# Minibinder design against Coprinus comatus thioredoxin

The target was thioredoxin from Coprinus comatus.

Target sequence: MVQVISNLDEFNKLTNSGKIIIIDFWATWCGPCRVISPIFEKFSEKYGANNIVFAKVDVDTASDISEEAKIRAMPTFQVYKDGQKIDELVGANPTALESLVQKSLA

Starting binder sequence: QNLEELSEEEIIKISEQGWRLFRAVKKAKSVEEVERVKREFEEFAKKNFHELYIDQFKELAKRIEEKLRELQ

The predicted pose of the binder on its target:
């Protein structure tokens, strides 16, 4: 299951929760985002049992978050632990996304 | 063109330019500024036309016209 983050307060609470947080930064008008989104949802179901949270941010409606995360292109996937960005993937490559997720489990 | 014909680098480049234009429209304070963004958008859309980005181009065009109406 992919959790929606709607504002900076929710973002800060989740990224400082002590869990590993993988975030899909997307927009409704973003074609590549729509292609990869089902794959990200599938990974959330496949890998979500390991104290790892899958989340998404609509960069258009949550601009405070997208500015904080310094988003330049969509989709962008970022991994957070203890308030720190520890990994990032820009683009819609499913193989690279799965590698990002698997690396985060280690 | 379709998704299989665009490289990852092209996808990233097109996304970066589109997002920059969305922000430029939002920040514009005058008709002159919006018309500059509109010209940039038109070149961008012509040069980078692809079915994958139709919704992005439509949404950007919509916001440009909305901003012009607000400032006029």
């Amino acid at each position: 299951m992919v959790q929606v983050i709607s504002n900076l307060d929710e973002f800060n609470k989740l990224t400082n929760s002590g869990k590993i947080i993988i975030i899909d930064f997307w927009a409704t008008w973003c074609g590549p985002c729509r292609v990869i989104s089902p794959i990200f949802e599938k990974f959330s179901e496949k890998y979500g049992a390991n104290n790892i949270v899958f989340a998404k941010v609509d960069v258009d409606t949550a601009s405070d978050i997208s500015e904080e995360a310094k988003i330049r292109a969509m989709p962008t996937f970022q991994v957070y632990k203890d308030g720190q960005k520890i990994d990032e993937l820009v683009g819609a490559n499913p193989t690279a996304l799965e590698s990002l997720v698997q690396k985060s489990l280690a | 063109q379709n998704l299989e014909e665009l490289s990852e680098e092209e996808i990233i480049k097109i996304s970066e330019q589109g997002w920059r234009l969305f922000r430029a429209v939002k920040k514009a304070k005058s008709v002159e500024e919006v018309e500059r963004v509109k010209r940039e958008f038109e070149e961008f859309a012509k040069k980078n036309f692809h079915e994958l980005y139709i919704d992005q181009f439509k949404e950007l065009a919509k916001r440009i016209e909305e901003k012009l109406r607000e400032l006029q």

All structures and changes in binding were predicted by computation, and none was measured experimentally.

## Step 1

Binder glutamate 8 was changed to threonine, tryptophan 19 to methionine and lysine 26 to alanine. Predicted affinity was essentially unchanged, so the starting design remained the running best. Thr8 lost the hydrogen bond to target Asn93. Met19 still lay against the target's Ile71 to Met74 stretch, but gave up the ring's contacts with Trp29 and Val59 and its hydrogen bond to the Ile71 backbone. New packing by binder Leu3 and Ser15 may have compensated.

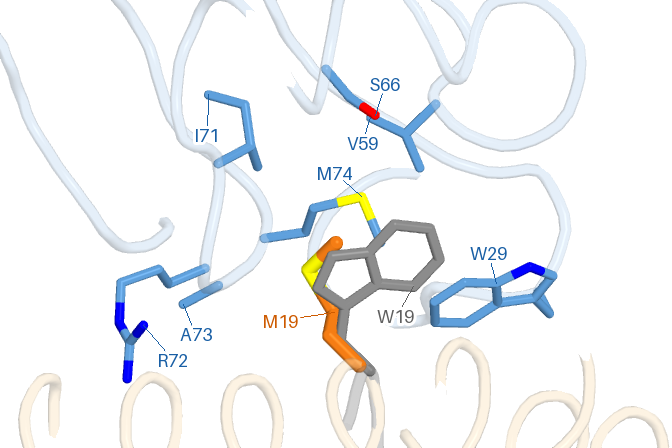
Tryptophan 19 to methionine (old side chain gray, new orange), with target residues including Trp29, Val59 and Met74 in blue. Each close-up shows one of several predicted models, with close polar atoms joined by dashes; some don't hold up in repeat predictions, and the text doesn't count them.

## Step 2

This step changed serine 15 to glutamine, leucine 52 to serine and glutamate 59 to phenylalanine. The modelled interface deteriorated sharply, and the variant was dropped. The original residues had, respectively, hydrogen-bonded to the target's Met74 backbone, covered Gly31 and Pro32, and rested on Trp29. The variant could not be placed reliably, leaving the cause unresolved.

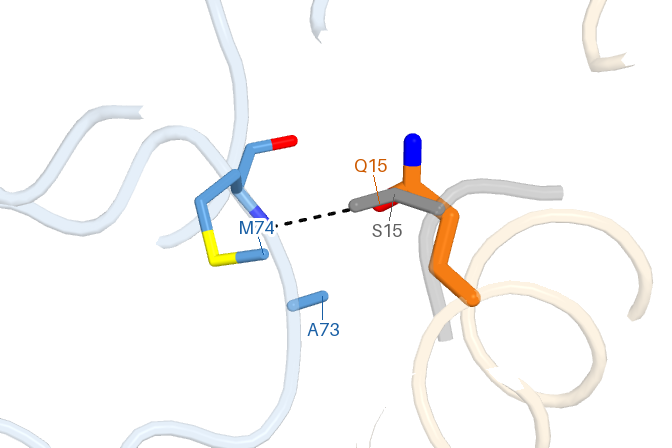
Serine 15 to glutamine, beside target Ala73 and Met74.

## Step 3

Changing isoleucine 12 to methionine, phenylalanine 22 to valine and arginine 23 to isoleucine left predicted affinity about level, and the running best stood. Met12 only grazed target Val90, while the smaller Val22 still reached target Trp29. Position 23 stayed off the interface. A new salt bridge from binder Lys26 to target Glu67 may have offset lost packing.

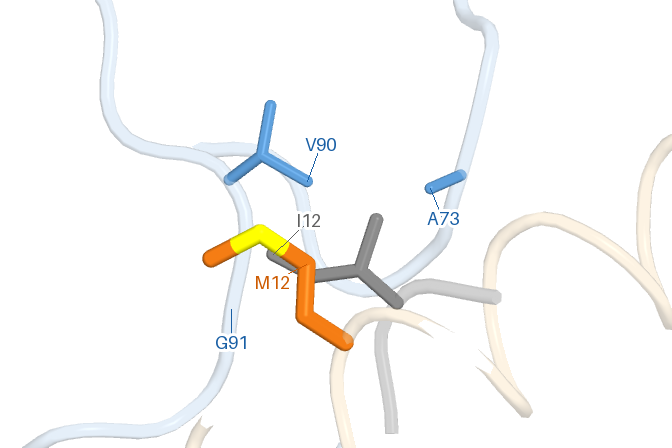
Isoleucine 12 to methionine, near target Ala73, Val90 and Gly91.

## Step 4

The substitutions were lysine 13 to alanine, tryptophan 19 to tyrosine and glutamate 43 to valine. Predicted affinity increased slightly, and all three entered the running best. Of these positions, only 19 contacted the target. Tyrosine kept the packing against target Trp29, Val59, Arg72 and Met74, and lay against Ile71 instead of hydrogen-bonding to its backbone. The smaller ring may suit this largely nonpolar patch, although its effect was not isolated.

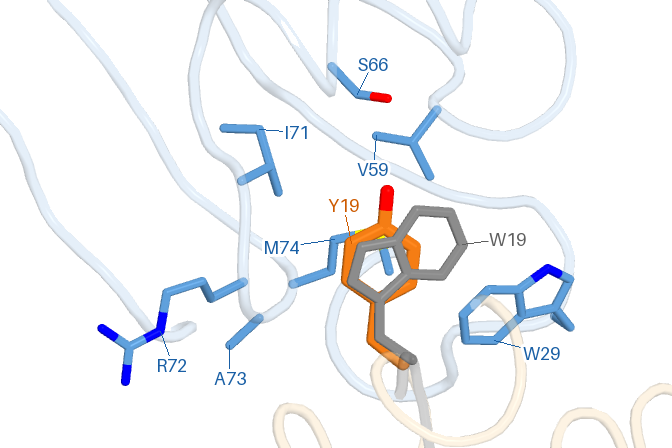
Tryptophan 19 to tyrosine, among target Trp29, Val59, Ile71, Arg72 and Met74.

## Step 5

Phenylalanine 22 to valine, glutamine 56 to glutamate and arginine 63 to leucine together made little difference to predicted binding and were not adopted. Val22 and Glu56 preserved the contacts with target Trp29. Binder Lys26 left target Ser63 to replace Arg63 as the salt-bridge partner of target Asp60, which now also had binder Glu59's like charge nearby.

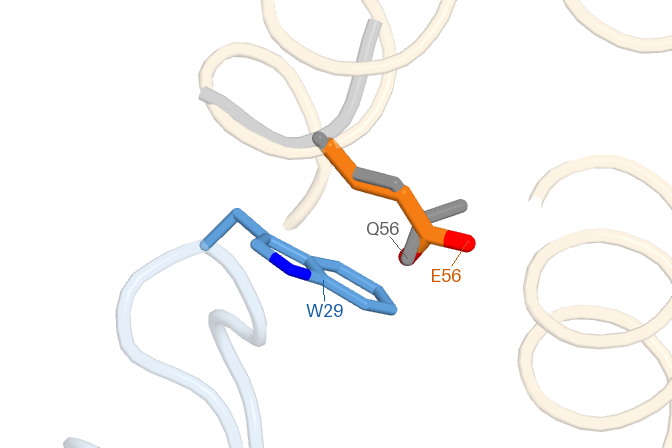
Glutamine 56 to glutamate, beside target Trp29.

## Step 6

Lysine 26 was changed to arginine, glutamate 32 to alanine and glutamate 59 to arginine. The set was predicted to weaken binding and was discarded. Arg26 paired with target Glu67 and Arg59 with target Asp60, while Ala32 made no lasting contact. Binder Tyr19, however, lost its packing against target Trp29, which may have mattered more than the added salt bridges.

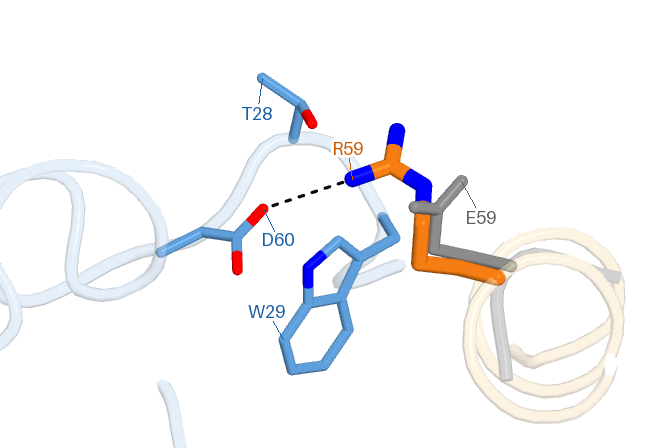
Glutamate 59 to arginine, near target Thr28, Trp29 and Asp60.

## Step 7

Lysine 26 to arginine and glutamate 59 to arginine were next combined with lysine 27 to histidine. Predicted affinity was lower than for the running best, which was retained. The same salt bridges formed, and His27 brushed target Glu67. Binder Tyr19 again left target Trp29, and binder Arg63 lost target Asp60. The repeated result implicated the shared arginines without separating their effects.

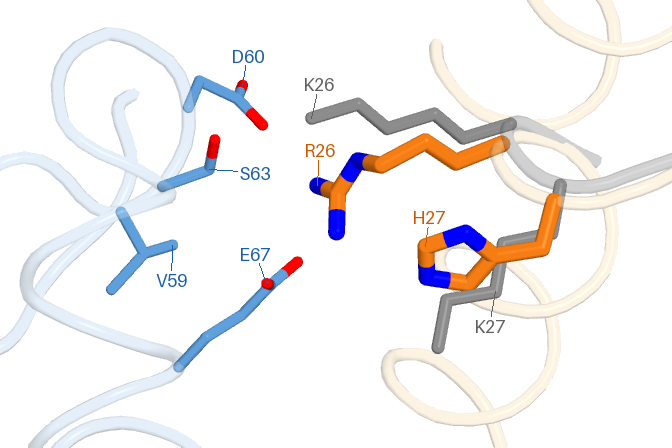
Lysine 26 to arginine and lysine 27 to histidine, near target Asp60, Ser63 and Glu67.

## Step 8

This step combined phenylalanine 22 to valine, glutamine 56 to methionine and arginine 63 to leucine. The modelled interface improved slightly, giving a new running best. Val22 and Met56 both lay against target Trp29, the backbone hydrogen bond from position 56 persisted, and binder Lys26 again took over target Asp60. Only position 56 differed from step 5, suggesting that nonpolar methionine suited the indole ring better than charged glutamate.

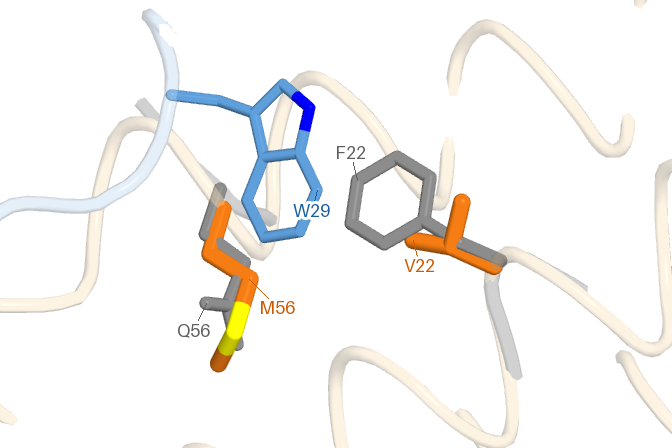
Glutamine 56 to methionine and phenylalanine 22 to valine, beside target Trp29.

## Step 9

Serine 15 to tyrosine, made alone, was predicted to strengthen binding and was carried forward. Serine had hydrogen-bonded to the target's Met74 backbone. Tyrosine instead reached target Trp29, Cys30 and Pro32 and hydrogen-bonded to the Gly31 backbone, while binder Tyr19 gained a hydrogen bond to target Ser66. Aromatic rings pack well against proline and tryptophan, which probably outweighed the contacts that binder Ile11, Leu52 and Tyr53 lost in this area.

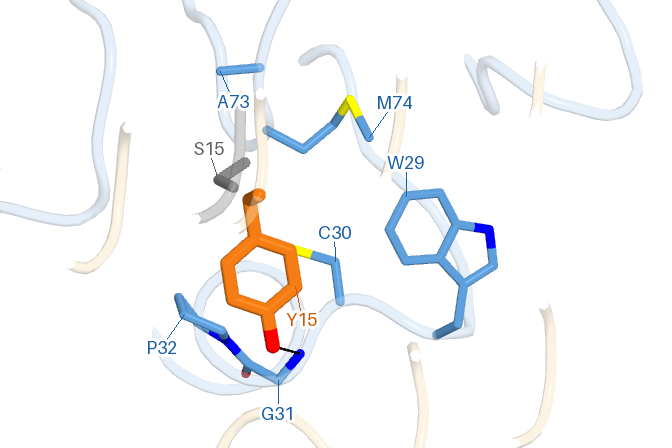
Serine 15 to tyrosine, with target Trp29 to Pro32, Ala73 and Met74.

## Step 10

The substitutions were isoleucine 12 to tyrosine, aspartate 55 to tryptophan and methionine 56 to tryptophan. Predicted affinity decreased greatly, and none was kept. No dependable binding arrangement emerged. Ile12 had fitted against target Val90 and Gly91, the other two against Trp29, and Asp55 had also paired with target Arg34. Three bulky rings may have overcrowded these sites.

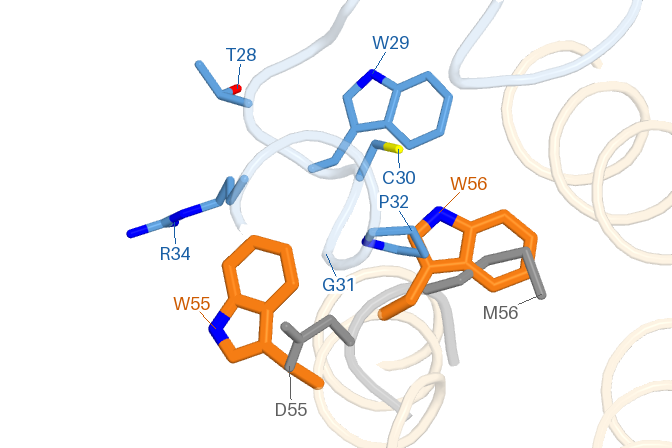
Aspartate 55 and methionine 56 to tryptophan, near target Trp29 and Arg34, with the old binder superimposed on the new pose.

## Step 11

Tyrosine 19 was changed to tryptophan, lysine 26 to arginine and phenylalanine 41 to tyrosine. This was expected to hurt binding substantially and was rejected. Trp19 kept most of the packing but hydrogen-bonded to the target's Ile71 backbone instead of Ser66. Arg26 still paired with target Asp60, and Tyr41 lay outside the interface. These modest shifts did not explain so large a decline, especially as earlier designs had accommodated Trp19.

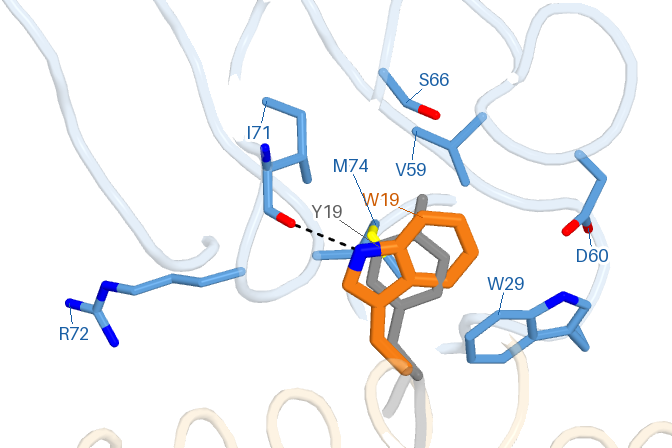
Tyrosine 19 to tryptophan, among target Trp29, Val59, Ser66, Ile71 and Met74.

## Step 12

With isoleucine 12 changed to leucine, tyrosine 15 to tryptophan and glutamate 16 to aspartate, predicted affinity was far lower, and the running best stood. The binder's placement was too uncertain to assign contacts. Tryptophan may have been too large for Tyr15's site by target Pro32, but disturbed packing of position 12 against target Val90, or 16 against Arg72, could also have contributed.

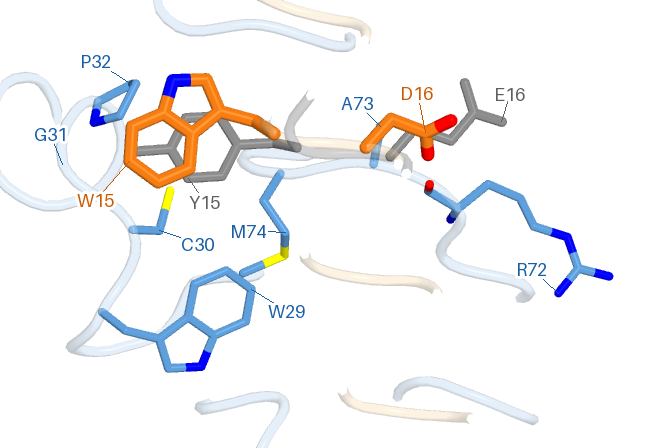
Tyrosine 15 to tryptophan and glutamate 16 to aspartate, with target Trp29, Pro32 and Arg72.

## Step 13

Lysine 26 to arginine, on its own, had no appreciable effect on predicted affinity and was not kept. Arginine maintained the salt bridge to target Asp60 and added packing there, so either positive side chain appeared adequate. This pointed to the other substitutions, or their combination with it, as the source of the decline in step 11.

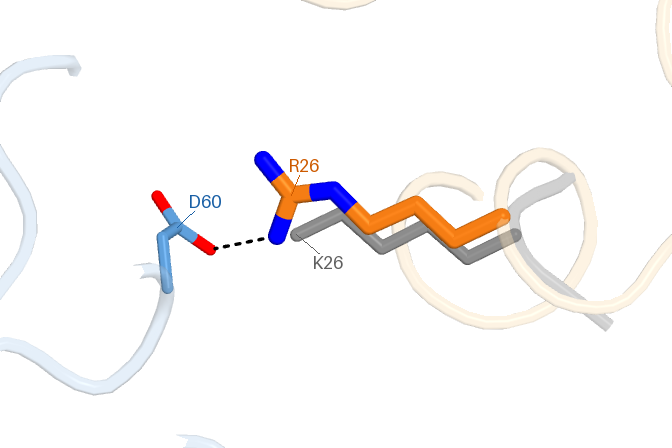
Lysine 26 to arginine, beside target Asp60.

## Step 14

Changing leucine 52 to valine left the modelled interface about as good as before, and leucine was retained. It had only skimmed target Pro32, so the shorter valine had little to lose. Binder Tyr15's hydrogen bond to target Gly31 also disappeared, suggesting that the ring's packing mattered more than that bond.

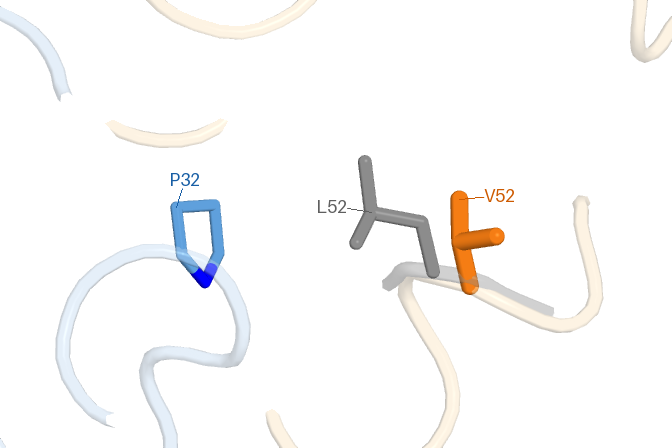
Leucine 52 to valine, near target Pro32.

## Step 15

This step changed isoleucine 12 to leucine, tyrosine 19 to glycine and aspartate 55 to glutamate. It was predicted to weaken binding severely and was discarded. The complex could not be modelled with confidence. Glycine removed the ring that had spanned target Trp29, Val59, Ile71, Arg72 and Met74, and it also tends to destabilize helices. That made it a plausible cause, though the other substitutions could not be excluded.

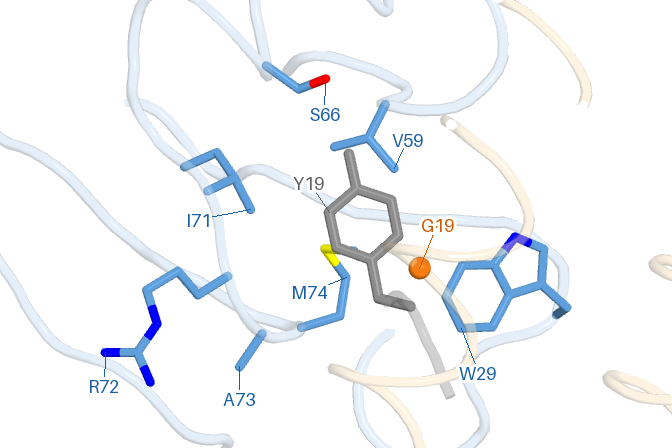
Tyrosine 19 to glycine, with target Trp29, Val59, Ser66 and Ile71 to Met74.

## Step 16

Tyrosine 15 to serine was combined with lysine 26 to arginine and arginine 39 to lysine. Predicted affinity decreased, leaving the running best in place. Ser15 returned to target Ala73 and the Met74 backbone, giving up the contacts from Trp29 to Pro32. Since Arg26 alone had made no difference and position 39 lay off the interface, losing the tyrosine was the likeliest cause, consistent with step 9.

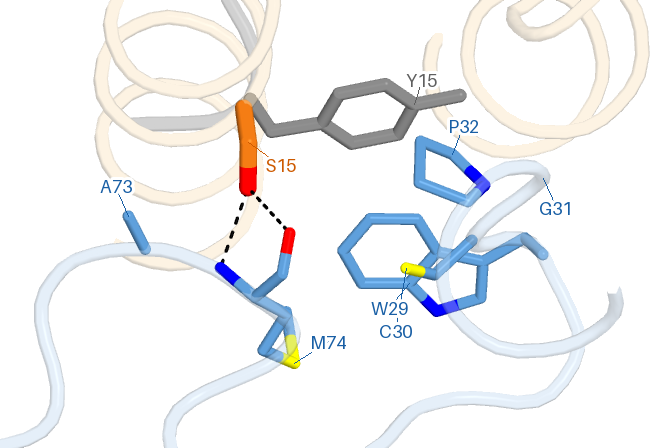
Tyrosine 15 to serine, with target Trp29 to Pro32, Ala73 and Met74.

## Step 17

Isoleucine 11 was changed to phenylalanine. The modelled interface deteriorated greatly, so isoleucine stayed. Phe11 settled against target Pro32, which isoleucine had scarcely reached, and binder Glu8 gained hydrogen bonds to the target backbone at Ala92 and Asn93. However, binder Tyr15 lost its bond to Gly31, and binder Glu16 and Val22 came off target Arg72 and Trp29. The larger side chain may have levered the first helix out of position.

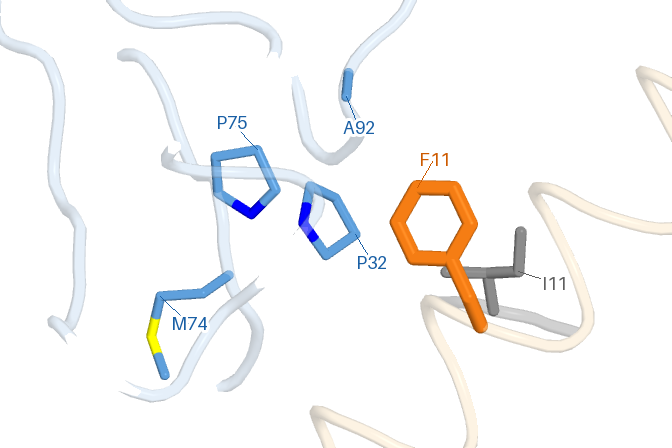
Isoleucine 11 to phenylalanine, near target Pro32, Met74, Pro75 and Ala92.

## Step 18

Aspartate 55 to phenylalanine was expected to hurt binding and was not adopted. Phenylalanine still met target Trp29 but could not form the salt bridge with Arg34, suggesting that charge was worth more here than nonpolar surface. Binder Tyr15 also lost its hydrogen bond to target Gly31, and binder Glu16 its packing against target Arg72.

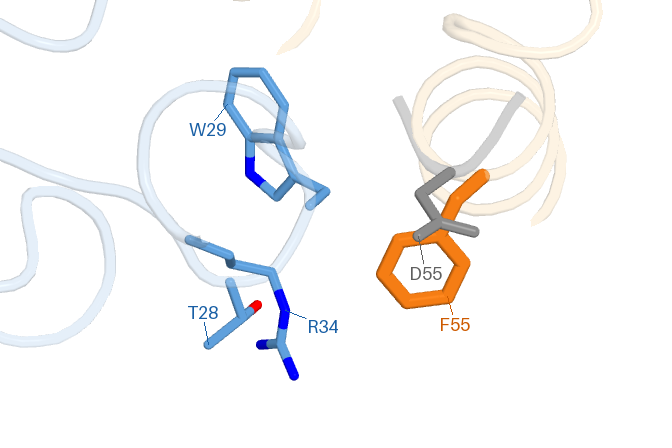
Aspartate 55 to phenylalanine, near target Thr28, Trp29 and Arg34.

## Final design and what the predictions favored

The best design overall came from step 9, with far higher predicted affinity than the start. It carried Ala13, Tyr19 and Val43 from step 4, Val22, Met56 and Leu63 from step 8, and Tyr15.

Final binder sequence: QNLEELSEEEIIAIYEQGYRLVRAVKKAKSVEEVERVKREFEVFAKKNFHELYIDMFKELAKLIEEKLRELQ

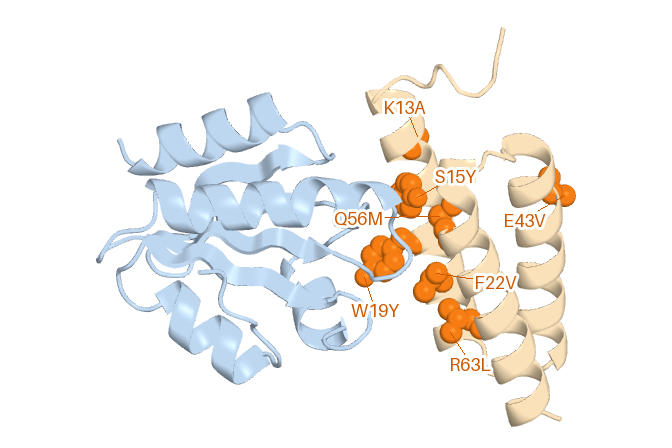
The final complex, with the target pale blue, the binder pale orange and side chains that differ from the start as orange spheres.

The predictions favored a binder that surrounded target Trp29. Tyrosine at binder position 15, the clearest single gain, covered target Trp29, Cys30 and Pro32. Tyrosine at 19 bridged target Trp29 and the patch around Val59 and Met74, although tryptophan and methionine were tolerated in the starting background. Nonpolar side chains at binder positions 22 and 56, along with Asp55 and Glu59, completed the enclosure.

Around this core, the favored design paired binder Asp55 with target Arg34, and lysine or arginine at 26 with target Asp60. Binder Ile12 rested against target Val90 and Gly91, and binder Glu16 against target Arg72.

The predictions argued against phenylalanine at binder positions 11 and 55. On evidence from combined substitutions only, they also disfavored glutamine or tryptophan at 15, glycine or tryptophan at 19 alongside Tyr15, bulky rings at 12, 55 and 56 together, and arginines at both 26 and 59. Added salt bridges or bulk were no guarantee of higher predicted affinity, particularly when packing around target Trp29 was lost.